Designing a nanobody against a Streptococcus TetR-family regulator

The target, a TetR-family transcriptional regulator from Streptococcus: MPKGTRENIINAFFSLASKHPSSTHFTLTQIAKEAGISRQSIYQNHFNNYNELIQYIHEMIDADIHSHIEQDLTTKDPITLFCDNIIPLLYSKRTWLRCLYTTAADPSWRSFLQITYGKWLKENISPTEVDLQMPKPFLQELFLLNILNIIQLWISQEFPTPPDIFKKQFILLLKTPYIEFVS

The starting nanobody (VHH): DVQLVESGGGLVQPGGSLRLSCAASGFTFSSYAMGWFRQAPGKEREFIGAIYPITLSAFYAISEKGRFTISRDNSKNTLYLQMNSLRPEDTAVYYCAKLKGPFGGSPSFADYWGQGTLVTVSS

A model of the two together, with the target as the first chain:
């Protein structure tokens, strides 16, 4: 969480996005007014433009995820690591994440996640030995998109299930064939 | 053309310190995450750490245990590596790297490398 004036600017962004969910960007003047500071203060001391603000938010989220993943290099089970470390982190950021998922303020949000984590997954997670008659890159992308969709649906709720319960639901969703969802 | 030029390497005693610099040109330095890597003789290139362009937050490979500090000066297009408490096993060629975007310190995102600067730690 940034402190001081920068925190106020970030909070103003999320406030504007919530008030205007269809808007794809806000001017520095709009953000400054919402934050109660001058536009010049934002431009000179914090962000040159809206895109830098969006990139700052992405960097903060990525830095937190990265620090939680790298600390557990002794753990070989990526699903357990995700459930124990990442799900609680995402829950702690749920107010910001819900806004990023449900408004138009950051049109690049989903592609940021796919690009940032998709390459790592393709290089570090091997598809099953079971022949599903699909190319390995197809299966890797499907797994990534499924994880991202489950997280998006969970976090986009007004009251997401708490981490210690949700991680059990997450595992069940991964293990349940889709055909069983519709019968 | 992307150019990355490392400097500041040399011979240092065990327990000593060195500060490496990387002068960057040919791209918008302030838009990209940057990383440090090293390669000891006969070994594969090893990730040391990376630093984001806007938050200026850095993170490190777990093996470094707080001895190294990465910083950058976007106004000077320069990346830094401060190395303290140096050991003979730190002897390597040290490389500055441009990462593919403003995100992530993953080693798999490095797309341009400097020519390296040699650090020798010997008593």
């Amino acid at each position: 969480m940034p402190k001081g004036t920068r925190e106020n600017i970030i909070n103003a962004f999320f406030s504007l996005a919530s008030k205007h969910p269809s808007s794809t960007h806000f001017t520095l003047t709009q953000i400054a007014k919402e934050a109660g500071i001058s536009r010049q203060s934002i431009y000179q001391n914090h962000f040159n433009n809206y895109n830098e603000l969006i990139q700052y938010i992405h960097e903060m989220i990525d830095a937190d995820i990265h620090s939680h993943i790298e600390q557990d290099l002794t753990t070989k089970d990526p699903i357990t690591l995700f459930c124990d470390n990442i799900i609680p982190l995402l829950y702690s950021k749920r107010t910001w994440l819900r806004c990023l998922y449900t408004t138009a303020a950051d049109p690049s949000w989903r592609s940021f996640l796919q690009i940032t984590y998709g390459k790592w997954l393709k290089e570090n997670i091997s598809p099953t030995e079971v022949d599903l008659q699909m190319p390995k890159p197809f299966l890797q992308e499907l797994f990534l998109l499924n994880i991202l969709n489950i997280i998006q649906l969970w976090i986009s709720q007004e009251f997401p299930t708490p981490p210690d319960i949700f991680k059990k639901q997450f595992i069940l969703l991964l293990k349940t064939p889709y055909i069983e969802f519709v019968s | 053309d992307v150019q990355l030029v490392e400097s500041g390497g040399g011979l240092v005693q065990p327990g000593g310190s060195l500060r490496l610099s990387c002068a960057a040109s040919g791209f918008t330095f302030s838009s990209y995450a940057m990383g440090w890597f090293r390669q000891a003789p006969g070994k594969e290139r090893e990730f040391i750490g990376a630093i984001y362009p806007i938050t200026l937050s850095a993170f490190y490979a777990i093996s470094e245990k707080g001895r190294f500090t990465i910083s950058r000066d976007n106004s000077k297009n320069t990346l830094y590596l401060q190395m303290n408490s140096l050991r003979p096993e730190d002897t390597a060629v040290y490389y500055c790297a441009k990462l593919k975007g403003p995100f992530g310190g993953s080693p798999s995102f490095a797309d341009y490398w400097g020519q390296g600067t040699l650090v020798t730690v010997s008593s």

The site lies on target helices. It includes acidic E52, E59, D62 and E70, basic R6 and K119, polar Q55, H58, H66, Q71, S108, S111 and T116, and nonpolar or aromatic Y56, M60, A63, F112, I115 and Y117.

None of these binders has been made or assayed, so structures and outcomes alike are predictions. Each variant is built on the running best, initially the starting nanobody, and compared with it. Replacements are always in the binder, whose variable loops are CDR1, CDR2 and CDR3. Numbering runs sequentially along each chain and follows no antibody scheme.

1. What does Y52L do in CDR2? Result: The variant underperforms in silico. Leucine keeps a hydrophobic side chain but gives up tyrosine's ring and hydroxyl. Neither this variant nor the starting design can be placed reliably on the target, so no particular contact explains the difference.

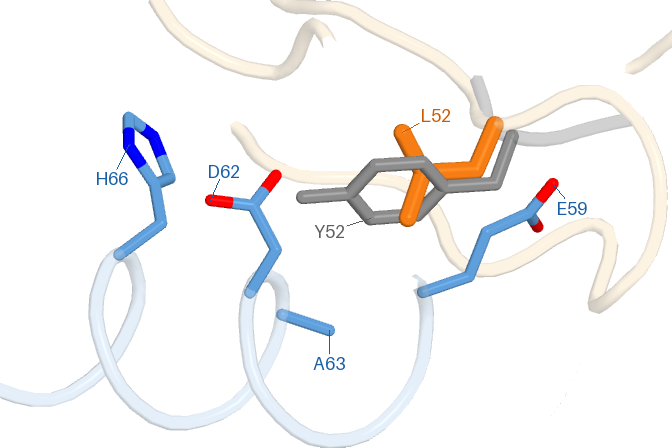
Y52L is shown with the old side chain in gray, the new one in orange, and target E59, D62, A63 and H66 in blue. Throughout, dashed lines are the polar contacts of just the one model drawn; the text counts only contacts that most of the models share.

2. How does P53T + F103N + F109Y fare? Result: It underperforms the starting design in silico. Threonine removes proline's backbone restraint in CDR2, while both CDR3 replacements add polar groups. The binding geometry remains uncertain, and the three effects cannot be separated.

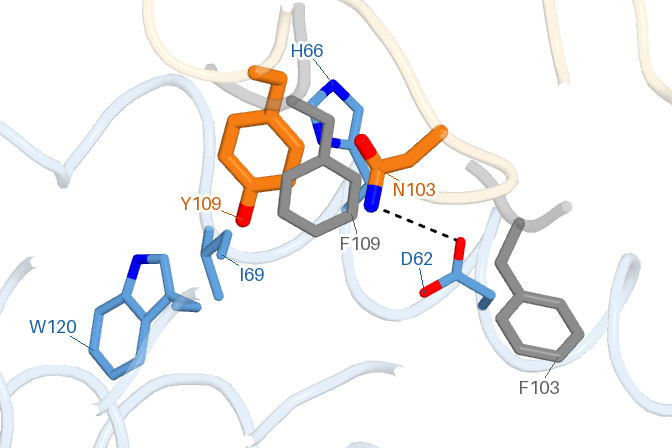
An overlay shows F103N and F109Y near target D62, H66, I69 and W120.

3. What follows from P53R + F59Y + F109I? Result: In silico, the combination underperforms. CDR2 gains a positive charge and a hydroxyl, and CDR3 loses a ring. Arginine might seem suited to an acidic site, but no dependable arrangement emerges in which to judge such a pairing.

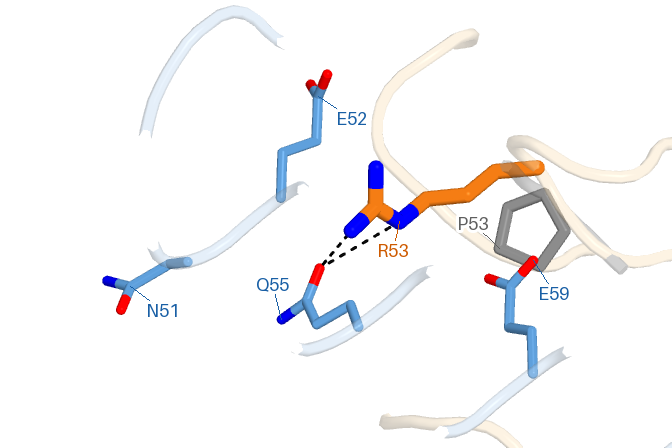
P53R is shown with target N51, E52, Q55 and E59.

4. What about a small polar side chain, with Y52N? Result: This variant underperforms in silico, again without a settled position on the target. Both leucine and asparagine fall short of tyrosine, suggesting that its size or its hydroxyl-bearing ring is useful, although there are no trustworthy contacts here to confirm it.

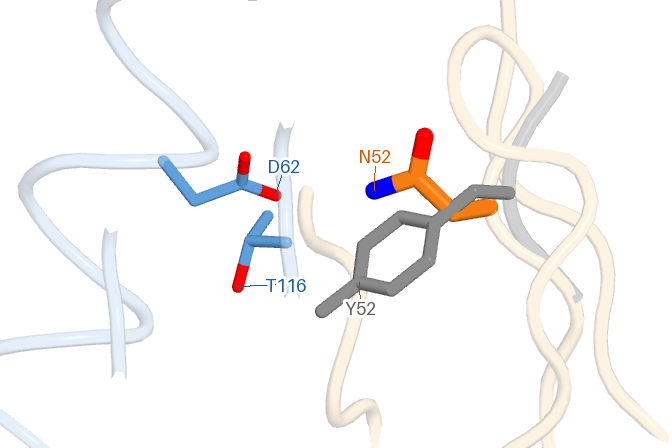
An overlay shows Y52N beside target D62 and T116.

5. Does S108G in CDR3 make a difference? Result: The computed outcome is about level, and the starting design remains the running best. Glycine removes a hydroxyl and frees the backbone, but the nanobody's placement is unresolved with either residue.

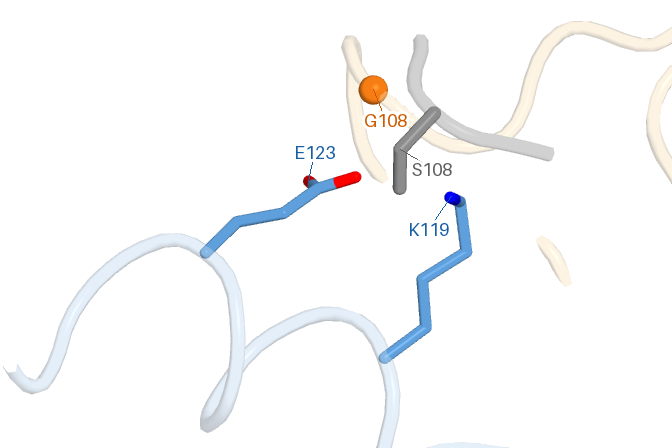
S108G is shown near target K119 and E123.

6. What happens with T55M in CDR2? Result: The modelled interface improves greatly, and a well-defined complex appears. Binder M55 rests against target Y56, E59 and M60, and its backbone forms a hydrogen bond to E59. The long, flexible side chain plausibly helps seat the loop by reaching the nonpolar surfaces of target Y56 and M60. T55M is carried forward.

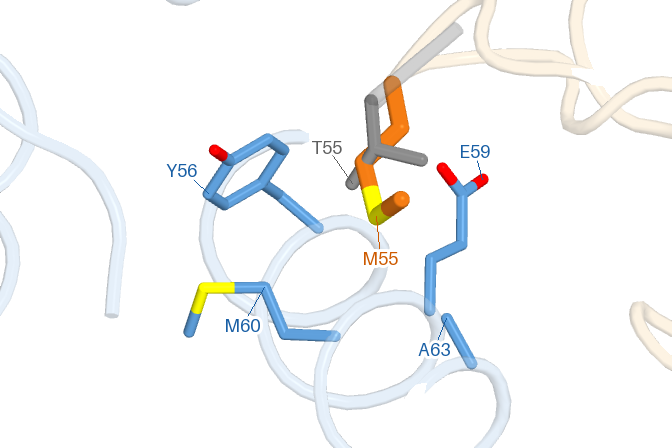
T55M is shown among target Y56, E59, M60 and A63.

7. How does CDR3 respond to P102Y + F103K + S108Y + F109H? Result: The modelled interface deteriorates, and the binder shifts. Binder Y102 meets target Q55 where proline only grazed E59, and K103 loses phenylalanine's contact with target D62. Binder Y108 still touches target K119 but trades a hydrogen bond with E123 for one with H66. Binder H109 keeps target K119 while losing T116 and W120. The lost phenylalanine packing may outweigh the new contacts, though no replacement is isolated.

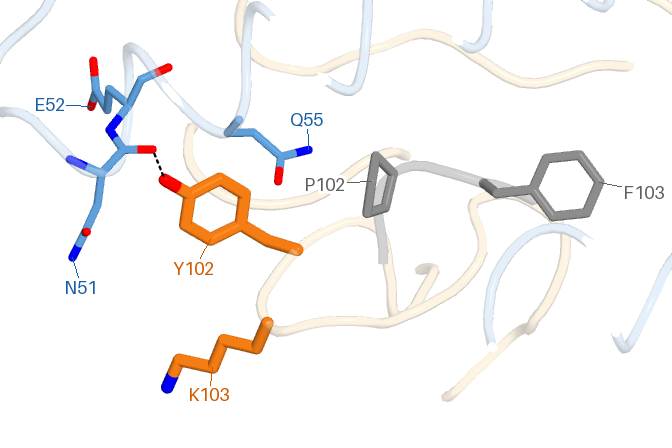
An overlay shows P102Y and F103K with target N51, E52 and Q55.

8. What is the effect of Y52M + I54Y + P102H + F109T? Result: The variant underperforms badly in silico and has no reliable placement. In the running best, binder Y52 lies against target E59, D62 and A63, hydrogen bonding to D62 and the A63 backbone. Methionine has no hydroxyl for those bonds. Tyrosine may also crowd the spot where binder I54 meets target E52, Q55, Y56 and E59, and threonine offers less packing surface than binder F109. Any of these could contribute.

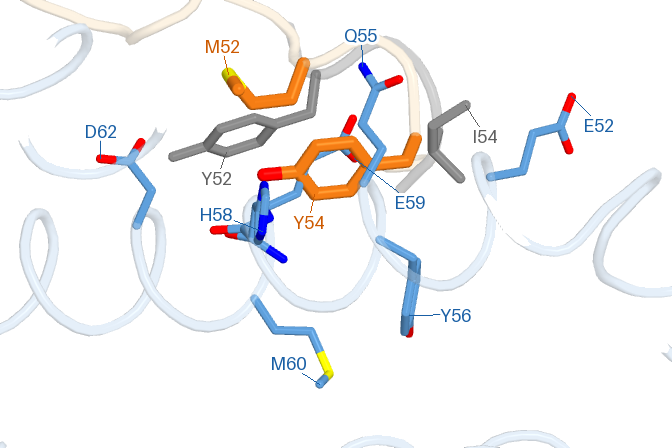
An overlay shows I54Y and Y52M with target E52, Q55, Y56, E59 and D62.

9. Where does K100G + F103V + P107V lead? Result: It outperforms the running best in silico, and all three replacements are kept. The contacts do not explain why. Binder position 100 loses a faint touch with target K119, position 103 loses target D62, and position 107 has no lasting partner before or after. A change in CDR3 shape, or removal of a positive charge near target K119, is a possible cause.

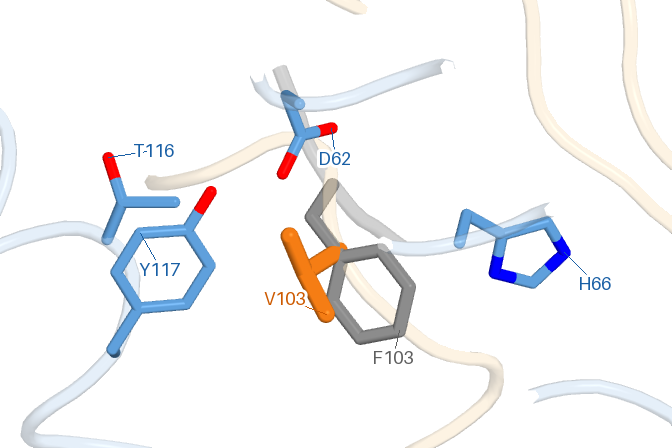
F103V is shown with target D62, H66, T116 and Y117.

10. How does Y52T + G104N + F109Y compare? Result: The modelled interface deteriorates sharply, leaving the complex ill defined. Threonine is probably too short to reproduce the bonds from binder Y52 to target D62 and A63. However, G104N also restricts a backbone position that had no stable target contact, and F109Y adds a hydroxyl to a ring lying against target K119 and W120, so the cause may be shared.

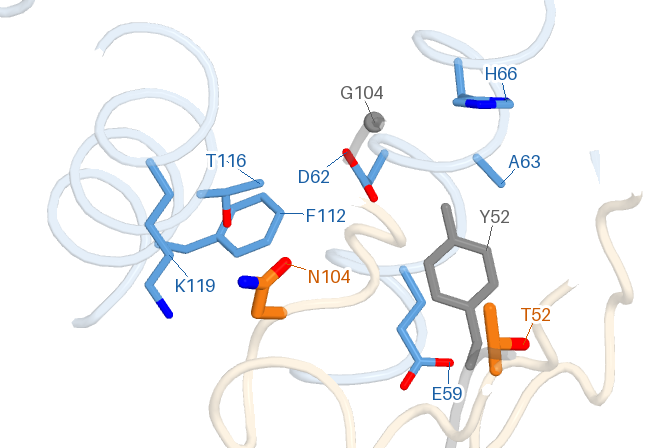
Y52T and G104N are shown with target E59, D62, A63, H66, F112, T116 and K119.

11. What does S31R bring to CDR1? Result: Performance in silico is essentially unchanged, so the replacement is not kept. Binder residue 31 hydrogen bonds to target Q55 through its backbone, which serine and arginine can do equally well. The binder shifts, letting its P102 backbone bond to target Q55 and its V103 touch target H58, yet these added contacts bring no clear advantage.

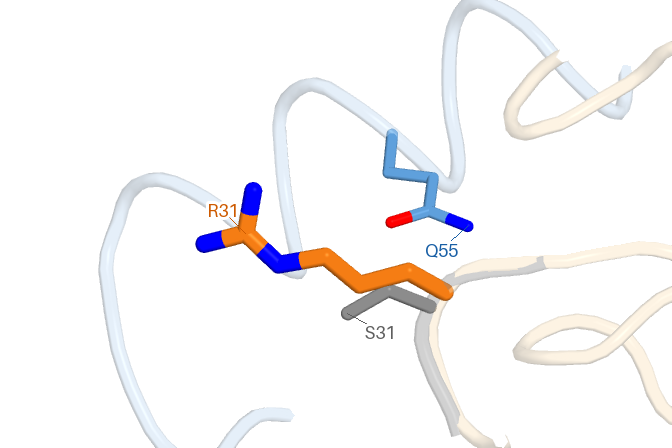
S31R is shown beside target Q55.

12. What comes of S31I + P53I + I54L + M55S? Result: The variant underperforms by a wide margin in silico, and its position on the target becomes uncertain. In the running best, binder residues 53 to 55 all touch target E59, with backbone hydrogen bonds from 54 and 55. Losing proline may loosen this turn, while serine cannot cover target Y56 and M60 as methionine does. The separate effects of S31I and I54L are unknown.

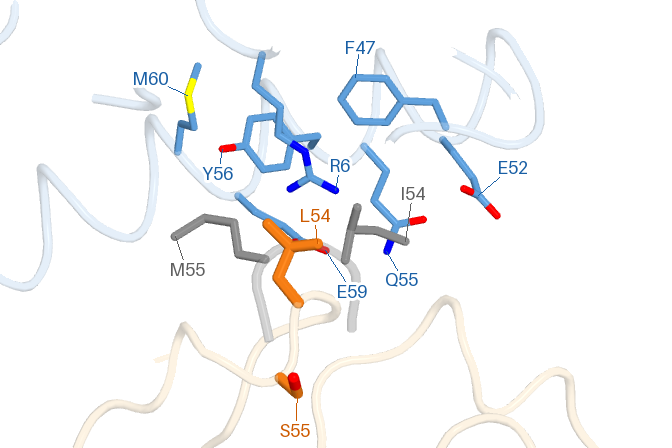
An overlay shows I54L and M55S near target E52, Q55, Y56, E59 and M60.

13. And what of S31R + I54L + M55T + V103F? Result: The modelled interface improves, making this the running best. Binder R31 and L54 preserve their predecessors' contacts. Binder T55 gives up target M60 but adds a side-chain hydrogen bond to E59 alongside the backbone one. Binder F103 settles against target S111, F112 and I115, where valine had no stable partner, and binder F59 and I62 reach target E70 and Q71, respectively. The added bond and aromatic packing are plausible contributors, though neither is isolated. Positions 55 and 103 have both returned to their starting residues, suggesting that a side chain's value depends on the rest of the binder.

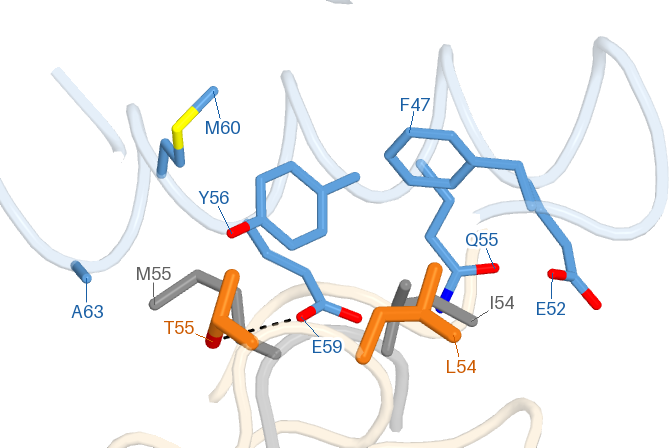
I54L and M55T are shown with target E52, Q55, Y56, E59 and M60.

14. What does L54Y + V107N + F109Q change? Result: The modelled interface deteriorates severely, with no dependable complex remaining. Tyrosine may be too bulky for the place binder L54 occupies against target E52, Q55, Y56 and E59, as in variant 8. Meanwhile, polar amides replace binder V107, which now leans on target H66, and binder F109, which covers target I115 and K119. Lost nonpolar packing is an equally reasonable explanation.

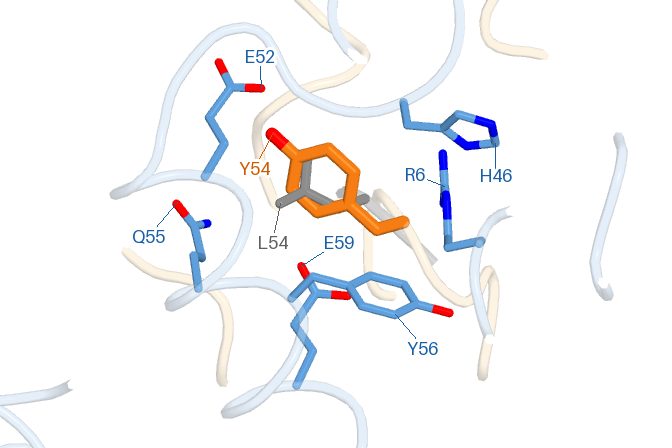
L54Y is shown among target R6, H46, E52, Q55, Y56 and E59.

15. How does G104S perform on its own? Result: It underperforms in silico. Serine forms a hydrogen bond to target Q55, which glycine only brushed. Binder T55 also gains target M60, and binder S108 bonds to the backbone of target T116. In exchange, binder Y52 loses its bond to the target A63 backbone, binder S106 its bond to target D62, and binder F59 its contact with target E70. A local gain appears to cost more useful interactions elsewhere.

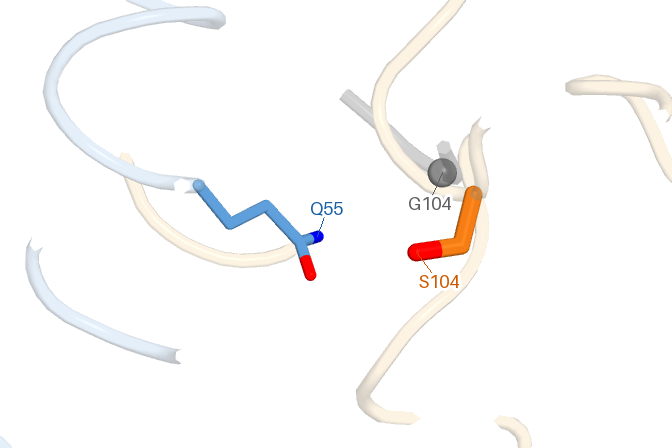
G104S is shown next to target Q55.

16. What is the outcome of P53I + L54I + T55S + S108E? Result: In silico it underperforms heavily, and the binder can no longer be placed with confidence. L54I and T55S look conservative, but together with P53I they alter the whole turn that holds target E59. S108E also replaces a serine bonded to target H66 with a longer, negative side chain facing a largely acidic site. Either disturbance could matter.

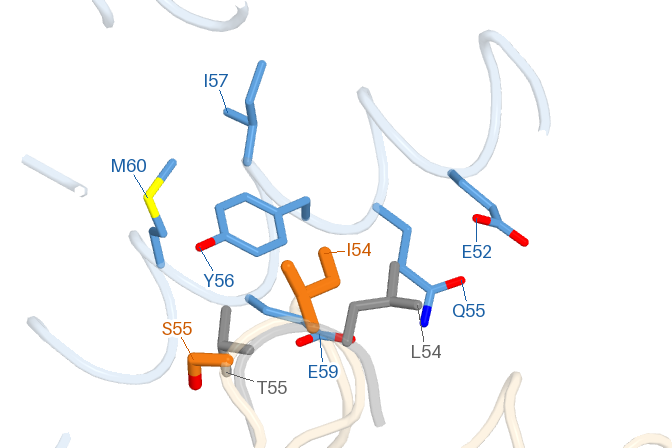
An overlay shows L54I and T55S with target E52, Q55, Y56, I57, E59 and M60.

17. How does the design take Y52L + P53W + G105S? Result: The modelled interface deteriorates greatly, and no clear binding arrangement survives. Leucine cannot supply tyrosine's hydrogen bonds to target D62 and A63. Tryptophan adds considerable bulk where binder P53 meets target E59, and serine adds a side chain where binder G105 skims target Q55, H58, E59 and D62. Lost bonds and crowding may act together.

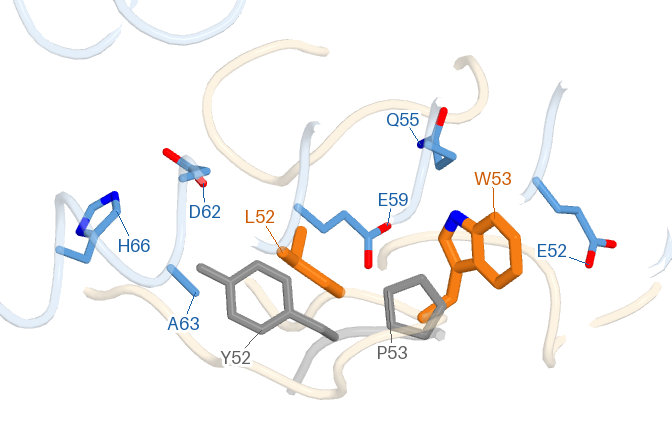
Y52L and P53W are shown with target E52, Q55, E59, D62, A63 and H66.

18. What happens with P53Y + S106Y + S108E? Result: The variant strongly underperforms in silico, and its placement is unresolved. It removes the proline beside target E59 and the serines through which binder positions 106 and 108 bond to target D62 and H66, respectively. Each new side chain is larger, so poor fit is a likely explanation, though no single replacement can be blamed.

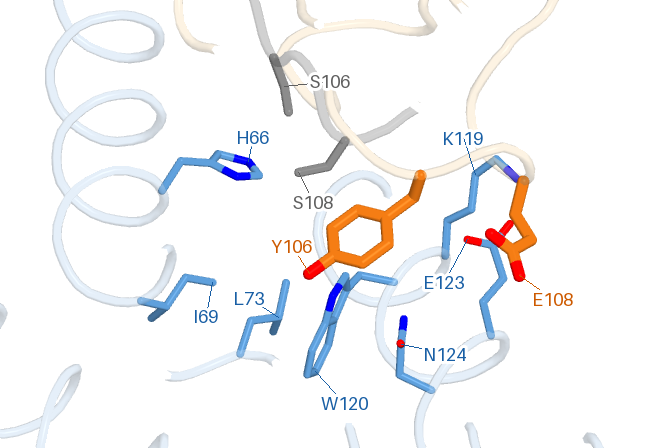
An overlay shows S106Y and S108E near target H66, I69, K119, W120 and E123.

The best design overall is variant 13: DVQLVESGGGLVQPGGSLRLSCAASGFTFSRYAMGWFRQAPGKEREFIGAIYPLTLSAFYAISEKGRFTISRDNSKNTLYLQMNSLRPEDTAVYYCAKLGGPFGGSVSFADYWGQGTLVTVSS

It differs from the start by S31R + I54L + K100G + P107V and far outperforms it in silico, with a confidently predicted interface.

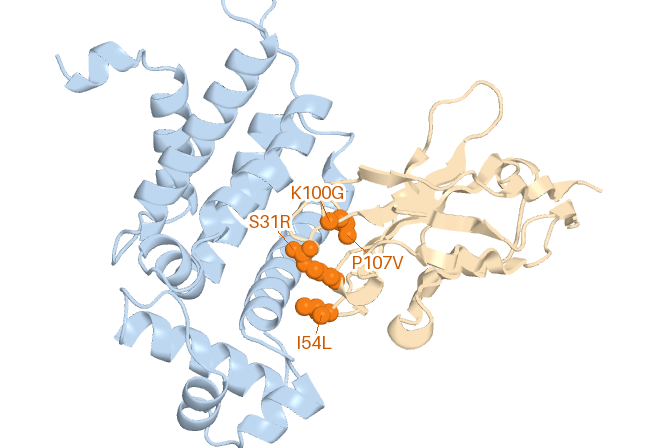
The whole final complex shows the target in pale blue and the binder in pale orange, with side chains that differ from the start as orange spheres.

The predictions favor a CDR2 that fits closely around target E59 and D62. Binder Y52 supplies a ring for packing and a hydroxyl for hydrogen bonds, while P53 probably shapes the turn. Position 54 suits leucine or isoleucine, and position 55 suits threonine or, in an earlier context, methionine. Both positions bond to target E59 through their backbones. The CDR1 contact between binder R31 and target Q55 also uses the backbone, with no evident need for a charge.

In CDR3, the models favor phenylalanines at 103 and 109 against the target stretch from S111 to K119, and small residues, S106, V107 and S108, along target D62 and H66. Glycine is preferred to serine at binder position 104. Binder F59 and framework I62 extend the interface to target E70, which also forms a salt bridge with binder K65.

The predictions argue against replacing binder Y52 or P53, putting tyrosine at 54, or introducing glutamate at 108 or polar residues at 109. Of these, only Y52 is examined alone, so the other warnings are less certain. Above all, the models favor preserving the fit of both loops over adding a contact that disturbs it.